Target, a gene transfer agent family protein from Agrobacterium: MTIKSQFDGAEREFKIDPKHVAMFEGVLGRSLFAVLKEFTAGQWRFNDLALVLSFSLYGPTADLRRIDDMARSASRLGMPYSGIFPYSPHPAVIKHLQDEGHGNYADLAAAILSEAIFRGATPNGEA

Starting binder, a 113-residue nanobody (VHH): EVQLVESGGGVVQPGGSLRLSCVASRITFSRLIMAWYRQTPGNQRDWLATIYARGRTDYADSVKGRFTVSRDNAKNTVYLQMNSLRPEDTALYYCRDLIFGYWGQGTLVTVSS

Co-folded model of the target and the binder:
């Protein structure tokens, strides 16, 4: 399920595709759950907020996919990748956060992370 | 375990109003992000509105201007005020906690001419 919100003048859909979770954890430098805990504790960072919004709106770049493929291949050979997962927050997201007061969106980022981690698990299950 | 219970559904005429309630139990409600959805038979649940922990609200284009979400943290309750109701608003209405992902059982709203 996606998280929907008005953002940057339009109704937008926010989703971290389940198959991109490990890749995005590489971008963040720690688990999605660790980042979620920081958000719910009020200890979030601007760059993490911008990354969560950007990645959930626009997904990975070609460069990030290429590095992630290399990192997975290295891991299968017992050679953990220690380099950078290249991904910058989208300029439109940065501008919107700067214009509108970035703290106003920390709860949205928390909802996006929670949806990605739990995949919308409910008593009713998925449809 | 969180329990969410919707109420306030019923039958109304087009142009009428209805106020839905969702009561949350067994959690620190003031930190929750609460949302309303609706579902018609054979379709996915459609997002309608969100109220964030700090009170910011957000609406789907289809209901903006007609629906208002609000919360009363002392009563662990979120509300959906629905005005200018149309026959296409007929659906099962759900509240949801966006942090833990719990759903209520739904309350039926029927708008009949």
């Amino acid at each position: 399920m996606t998280i929907k919100s008005q953002f940057d003048g339009a109704e937008r859909e926010f989703k971290i595709d389940p198959k991109h979770v490990a890749m995005f954890e590489g971008v963040l430098g720690r688990s999605l759950f660790a980042v979620l805990k920081e958000f719910t504790a009020g200890q979030w960072r601007f760059n993490d907020l911008a990354l969560v919004l950007s990645f959930s709106l626009y997904g990975p770049t070609a460069d990030l996919r290429r590095i992630d493929d290399m990192a997975r291949s290295a891991s299968r050979l017992g050679m953990p990748y220690s380099g950078i997962f290249p991904y910058s927050p989208h300029p439109a997201v940065i501008k919107h956060l700067q214009d509108e007061g970035h703290g106003n969106y920390a709860d949205l980022a928390a909802a996006i992370l929670s949806e990605a981690i739990f995949r919308g698990a409910t008593p009713n299950g998925e449809a | 375990e969180v329990q969410l219970v919707e109420s306030g559904g019923g039958v109304v005429q087009p142009g009428g109003s209805l106020r839905l309630s969702c009561v949350a139990s067994r959690i620190t409600f003031s930190r929750l992000i609460m949302a309303w959805y609706r579902q018609t038979p054979g379709n996915q649940r459609d997002w309608l509105a969100t109220i964030y922990a700090r009170g910011r609200t957000d609406y789907a284009d289809s209901v903006k201007g007609r629906f208002t979400v609000s919360r009363d943290n002392a009563k662990n309750t979120v509300y959906l005020q629905m005005n200018s109701l149309r026959p296409e608003d007929t659906a099962l209405y759900y509240c949801r906690d966006l942090i833990f992902g719990y759903w209520g059982q739904g309350t039926l709203v029927t708008v009949s001419s």

Residues are numbered sequentially along each chain, without an antibody scheme. All structures and binding effects here were computed, and none was tested experimentally.

The site combined a helical face, spanning target Asn104 to Phe118 with Thr40 alongside, and strands carrying Ile3 to Gln6 and Glu11. The binder's CDR loops met the helices, while framework Trp47 and Asp61 and part of CDR2 lay against the strands.

## R96N and G101L

In the binder's CDR3, Arg96 formed a salt bridge with target Glu115, and Gly101 grazed Ala121 and Thr122. Incorporating R96N and G101L was predicted to reduce affinity. The mutant could not be placed reliably. Losing the charge pair was a plausible cause, though added bulk at 101 may have contributed.

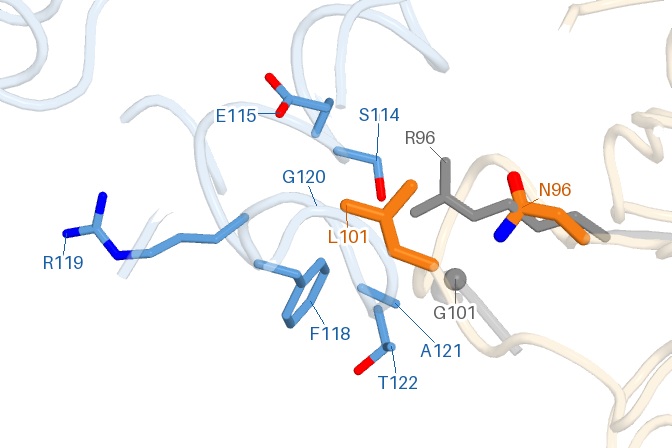
R96N and G101L near target Glu115, Ala121 and Thr122, with old side chains gray, new ones orange and target residues blue. The close-ups each come from a single predicted structure, whose polar contacts are dashed; the discussion ignores those that don't recur across predictions.

## Y52S and I99V

Binder Tyr52 in CDR2 rested on target Asp107 and Leu108, while Ile99 in CDR3 lay against Ala110 and hydrogen-bonded to Ser114 through its backbone. The binder bearing Y52S and I99V fell far below the current lead in the predictions. No dependable binding arrangement emerged. Both mutations shortened side chains that covered the helix, so either could have been responsible.

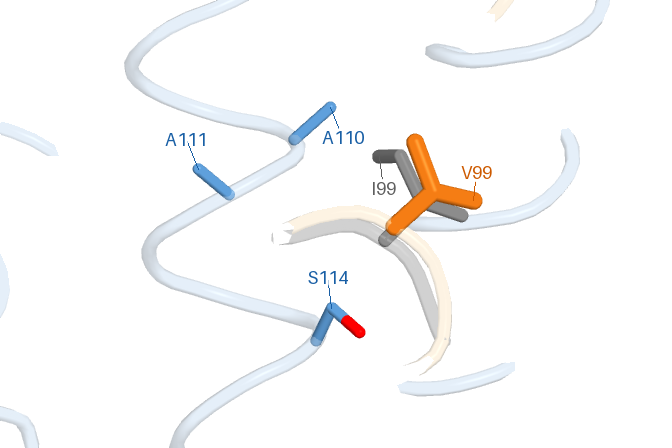
I99V laid onto the earlier design's pose, beside target Ala110, Ala111 and Ser114.

## Y59S and L98T

The backbone of binder Tyr59 in CDR2 hydrogen-bonded to target Gln6, and Leu98 in CDR3 contacted Ile3 and Ala111. With Y59S and L98T, the binder was expected to bind less strongly. Ser59 kept the backbone bond, while Thr98 touched Ala111 but no longer Ile3. That lost packing may have mattered, but the two mutations were not separated.

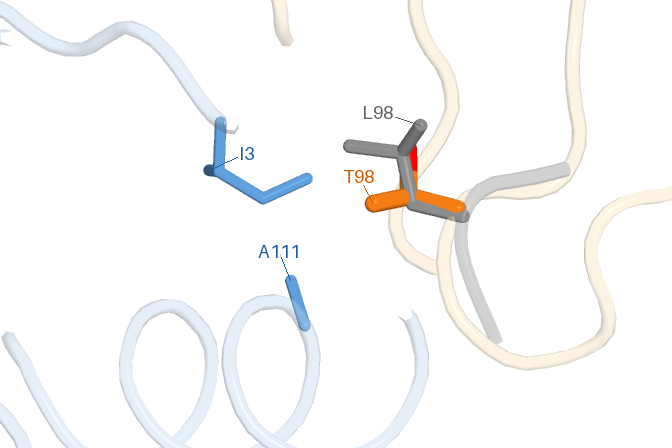
L98T beside target Ile3 and Ala111.

## Y102H

Binder Tyr102 in CDR3 had no stable contact with the target. Incorporating Y102H left predicted affinity essentially unaltered. Histidine made no lasting contact either, consistent with a position outside the interface.

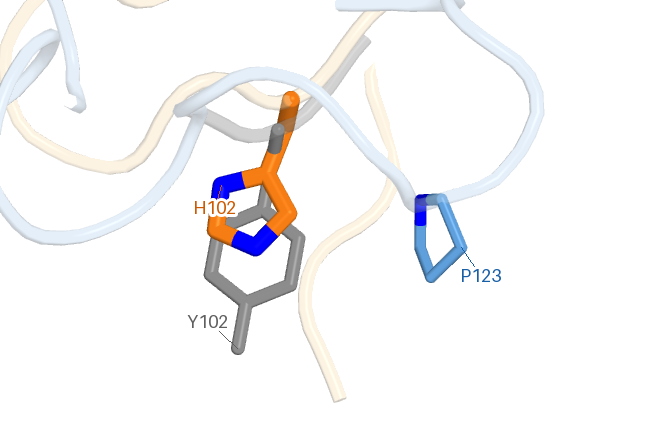
Y102H near target Pro123.

## R56L and L98M

Binder Arg56 in CDR2 hydrogen-bonded to the backbone of target Asn104 and leaned on Tyr105, while Leu98 met Ile3 and Ala111. The R56L and L98M mutant was predicted to underperform the current lead by a wide margin. Its position on the target was uncertain. A leucine side chain cannot donate arginine's hydrogen bond, a possible cause, though methionine's share remained unknown.

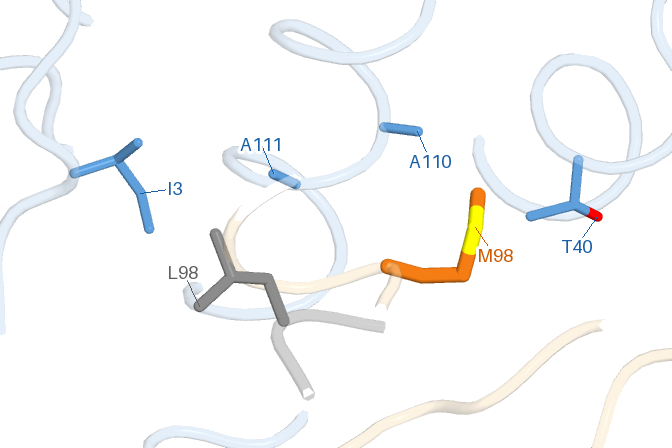
L98M among target Ile3, Thr40, Ala110 and Ala111.

## Y52H

Binder Tyr52 covered target Asp107 and Leu108. With Y52H alone, the binder was expected to bind about as strongly. Histidine retained both contacts, suggesting that a smaller aromatic ring could cover this patch.

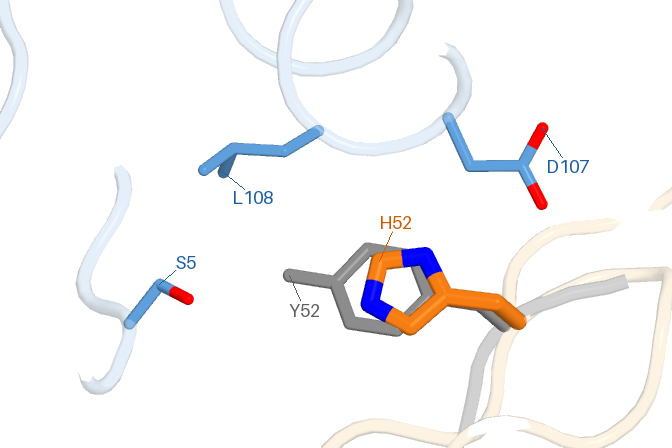
Y52H beside target Ser5, Asp107 and Leu108.

## R96D

Binder Arg96 paired with target Glu115. Incorporating R96D lowered predicted affinity. Asp96 lost the salt bridge and only brushed Met1. This single mutation tied the loss to position 96, probably because a short acid replaced a long, positive partner for the glutamate.

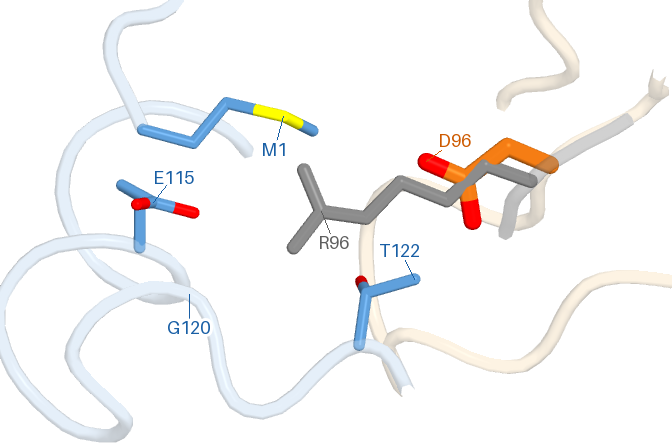
R96D near target Met1 and Glu115.

## M34I

Binder Met34 in CDR1 made no persistent target contact. The binder bearing M34I outperformed the current lead in the predictions and replaced it. Ile34 also stayed clear of the target, so contacts did not explain the gain. This position usually faces the nanobody core, where isoleucine might have steadied the loop.

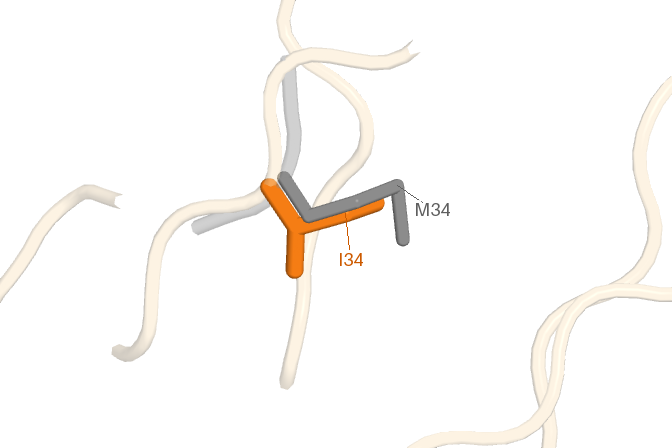
M34I, with no target residue close enough to be drawn.

## R96N and F100I

Binder Arg96 held its salt bridge to target Glu115, and Phe100 in CDR3 grazed Ser114. With R96N and F100I, modeled binding was weaker. Asn96 had no lasting contact, while Ile100 still skimmed Ser114. The missing salt bridge was the likelier cause, in line with R96D.

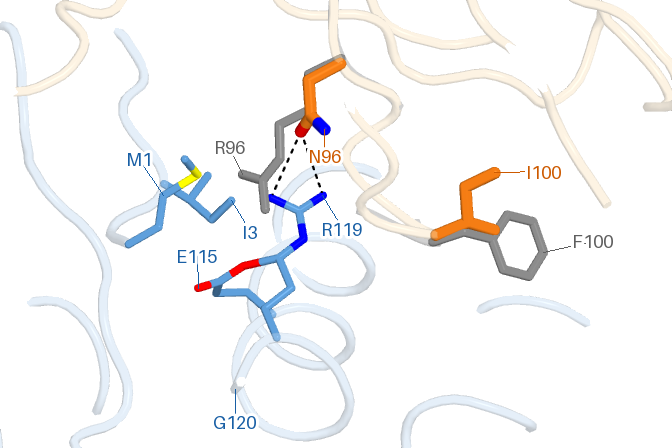
R96N and F100I near target Glu115, Arg119 and Gly120.

## R31K

Binder Arg31 in CDR1, initially hydrogen-bonded to the backbone of target Thr40, only brushed that residue in the current lead. Incorporating R31K made no clear difference to computed affinity. Lysine had no stable contact, suggesting that this marginal interaction contributed little.

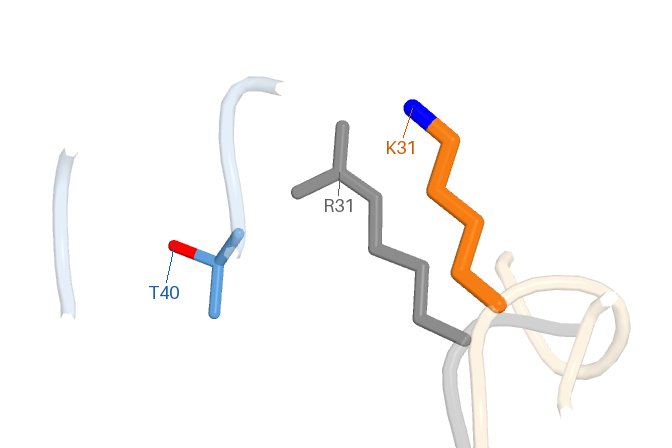
R31K near target Thr40.

## A53T and F100T

Binder Ala53 in CDR2 hydrogen-bonded to target Asp107 through its backbone, and Phe100 lightly touched Ser114. The binder bearing A53T and F100T was predicted to surpass the current lead, and both mutations were carried forward. Thr53 kept the backbone bond and added packing and a side-chain hydrogen bond to Asp107, a natural partner for a hydroxyl. Thr100 gained a backbone hydrogen bond to Arg119. Either mutation could have supplied the benefit.

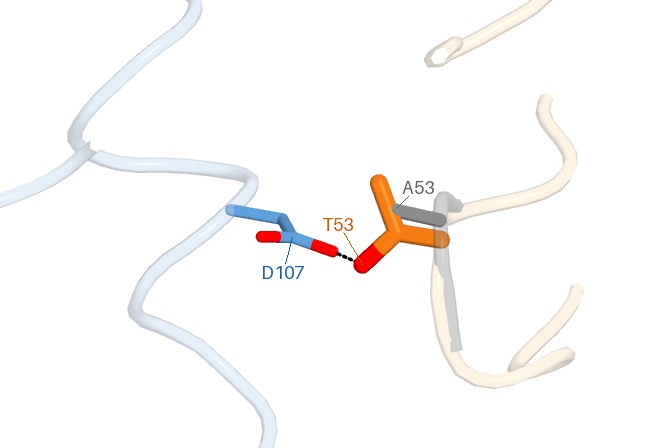
A53T beside target Asp107.

## R31K on the updated lead

Binder Arg31 now had no steady contact with the target. With R31K, the binder was expected to bind about as strongly as the current lead. Lys31 was likewise unengaged, so exchanging these positive side chains apparently mattered little.

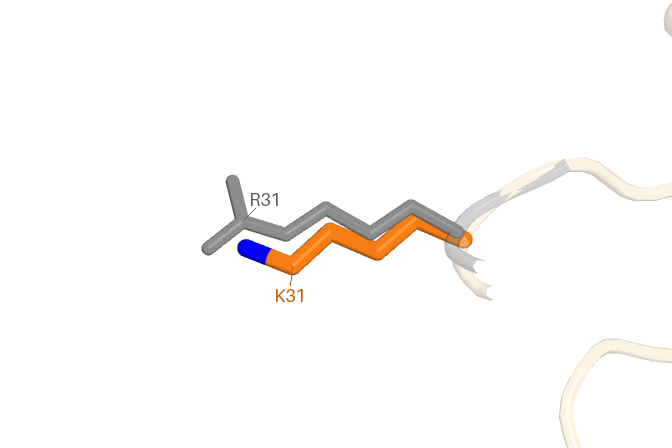
R31K, with no target residue near enough to be drawn.

## L32A and Y52H

Binder Leu32 in CDR1 made no stable target contact, while Tyr52 rested on Asp107 and Leu108. Incorporating L32A and Y52H boosted predicted affinity, and this mutant became the current lead. Ala32 remained out of contact, His52 packed against Asp107 only, and binder Arg56 lost its packing on Tyr105. These contacts did not account for the improvement. The earlier neutral Y52H result hinted at a role for L32A, but that mutation was never tried alone.

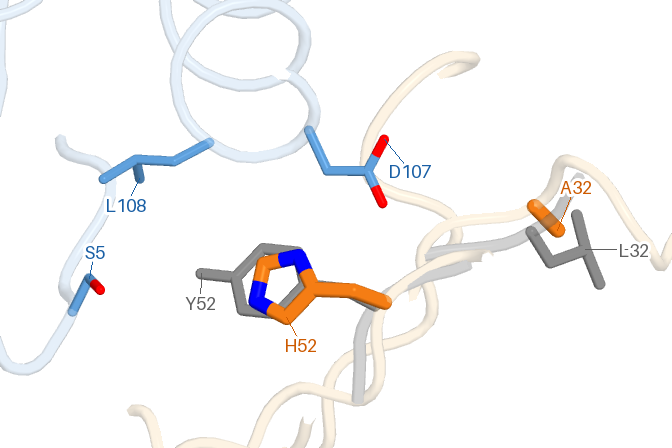
L32A and Y52H, with target Ser5, Asp107 and Leu108.

## Y102H on the updated lead

Binder Tyr102 now skimmed target Thr122 and Glu126. The binder bearing Y102H performed like the current lead in the predictions. Histidine lost those faint contacts, which suggested they were dispensable.

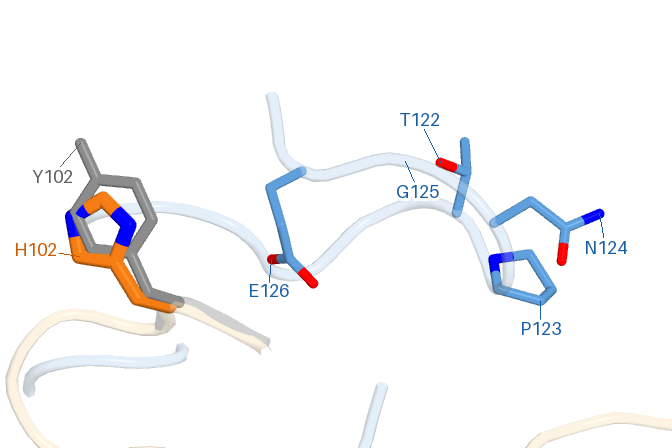
Y102H near the target stretch from Thr122 to Glu126.

## H52N and D58Y

Binder His52 lay against target Asp107. Asp58 in CDR2 packed against Ser5 and Gln6, hydrogen-bonding to Ser5 and the Gln6 backbone. With H52N and D58Y, the binder was expected to bind far less strongly. The model could not settle on a trustworthy complex. A bulky tyrosine may have disrupted the bonds to the strand, and asparagine removed the ring at 52, but their effects could not be separated.

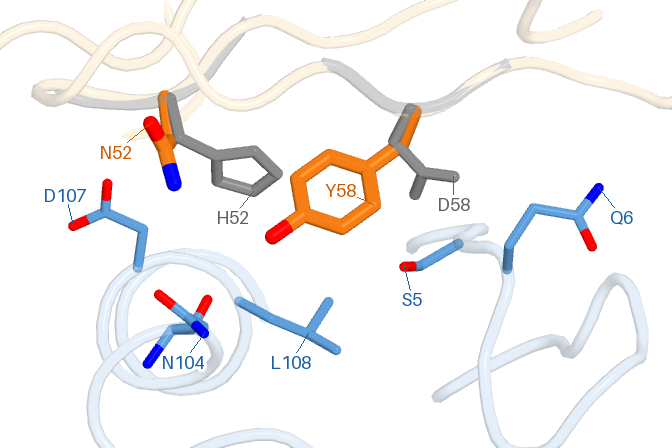
H52N and D58Y laid onto the earlier design's pose, near target Ser5, Gln6, Asp107 and Leu108.

## L98Q

In the current lead, binder Leu98 packed against target Ala111. Incorporating L98Q did not appreciably alter predicted affinity. Gln98 only brushed Ile3, Ala111 and Ser114, while binder Arg96 gained packing against Met1. Close hydrophobic packing at 98 therefore seemed inessential in this background.

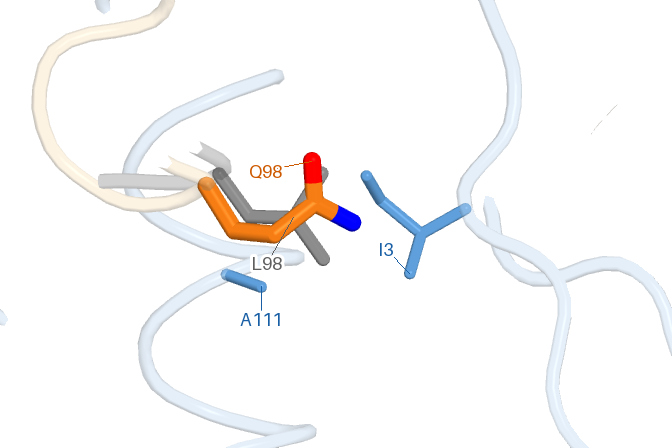
L98Q beside target Ile3 and Ala111.

## L98D and I99T

Binder Leu98 contacted target Ala111, and Ile99 covered Ala110 while its backbone bonded to Ser114. The binder bearing L98D and I99T was predicted to greatly underperform the current lead. Asp98 grazed Ile3, Ala111 and Ser114, and Arg96 again gained packing against Met1. Thr99 kept the backbone bond but lost Ala110. Since neutral glutamine was tolerated at 98 with similar contacts, the likely causes were a negative charge beside nonpolar residues, the lost packing at 99, or both.

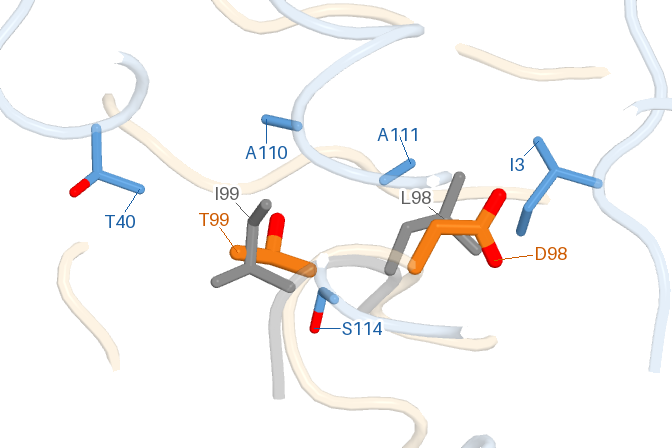
L98D and I99T among target Ile3, Thr40, Ala110, Ala111 and Ser114.

## The final design

The best design carried L32A, M34I, Y52H, A53T and F100T. It was predicted to bind far better than the starting binder, with a confidently modeled interface.

Final binder: EVQLVESGGGVVQPGGSLRLSCVASRITFSRAIIAWYRQTPGNQRDWLATIHTRGRTDYADSVKGRFTVSRDNAKNTVYLQMNSLRPEDTALYYCRDLITGYWGQGTLVTVSS

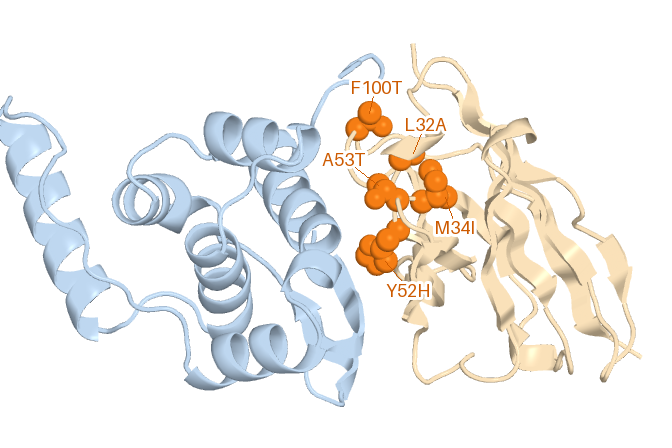
The final complex, with the target pale blue, the binder pale orange and side chains that differ from the start as orange spheres.

## What this target wants

On the helical face, the predictions favored binder Arg96 opposite target Glu115, and every mutant that replaced it with asparagine or aspartate fared worse. Around target Asp107, they favored packing from binder Ile33, an aromatic ring at 52 and threonine at 53, whose gain came together with F100T. Binder Arg56 bonded to the Asn104 backbone and Ile99 covered Ala110. Both looked worth keeping, although neither was mutated alone.

On the strands, the favored designs retained binder Trp47 against target Lys4, Ser5 and Glu11, the compact hydrogen-bonding Asp58 at Ser5 and Gln6, and bonds from Tyr59 and Asp61 to Gln6. Away from the target, the predictions favored Ile34 and, less certainly, Ala32. Binder position 31 tolerated lysine, 102 histidine and 98 glutamine.

Beyond removing the positive charge at 96, the changes to avoid were those in the most damaging pairs: small polar residues at 52, leucine at 56, tyrosine at 58, aspartate or methionine at 98, and shorter side chains at 99. The predictions disfavored those combinations without establishing which member of each did the harm.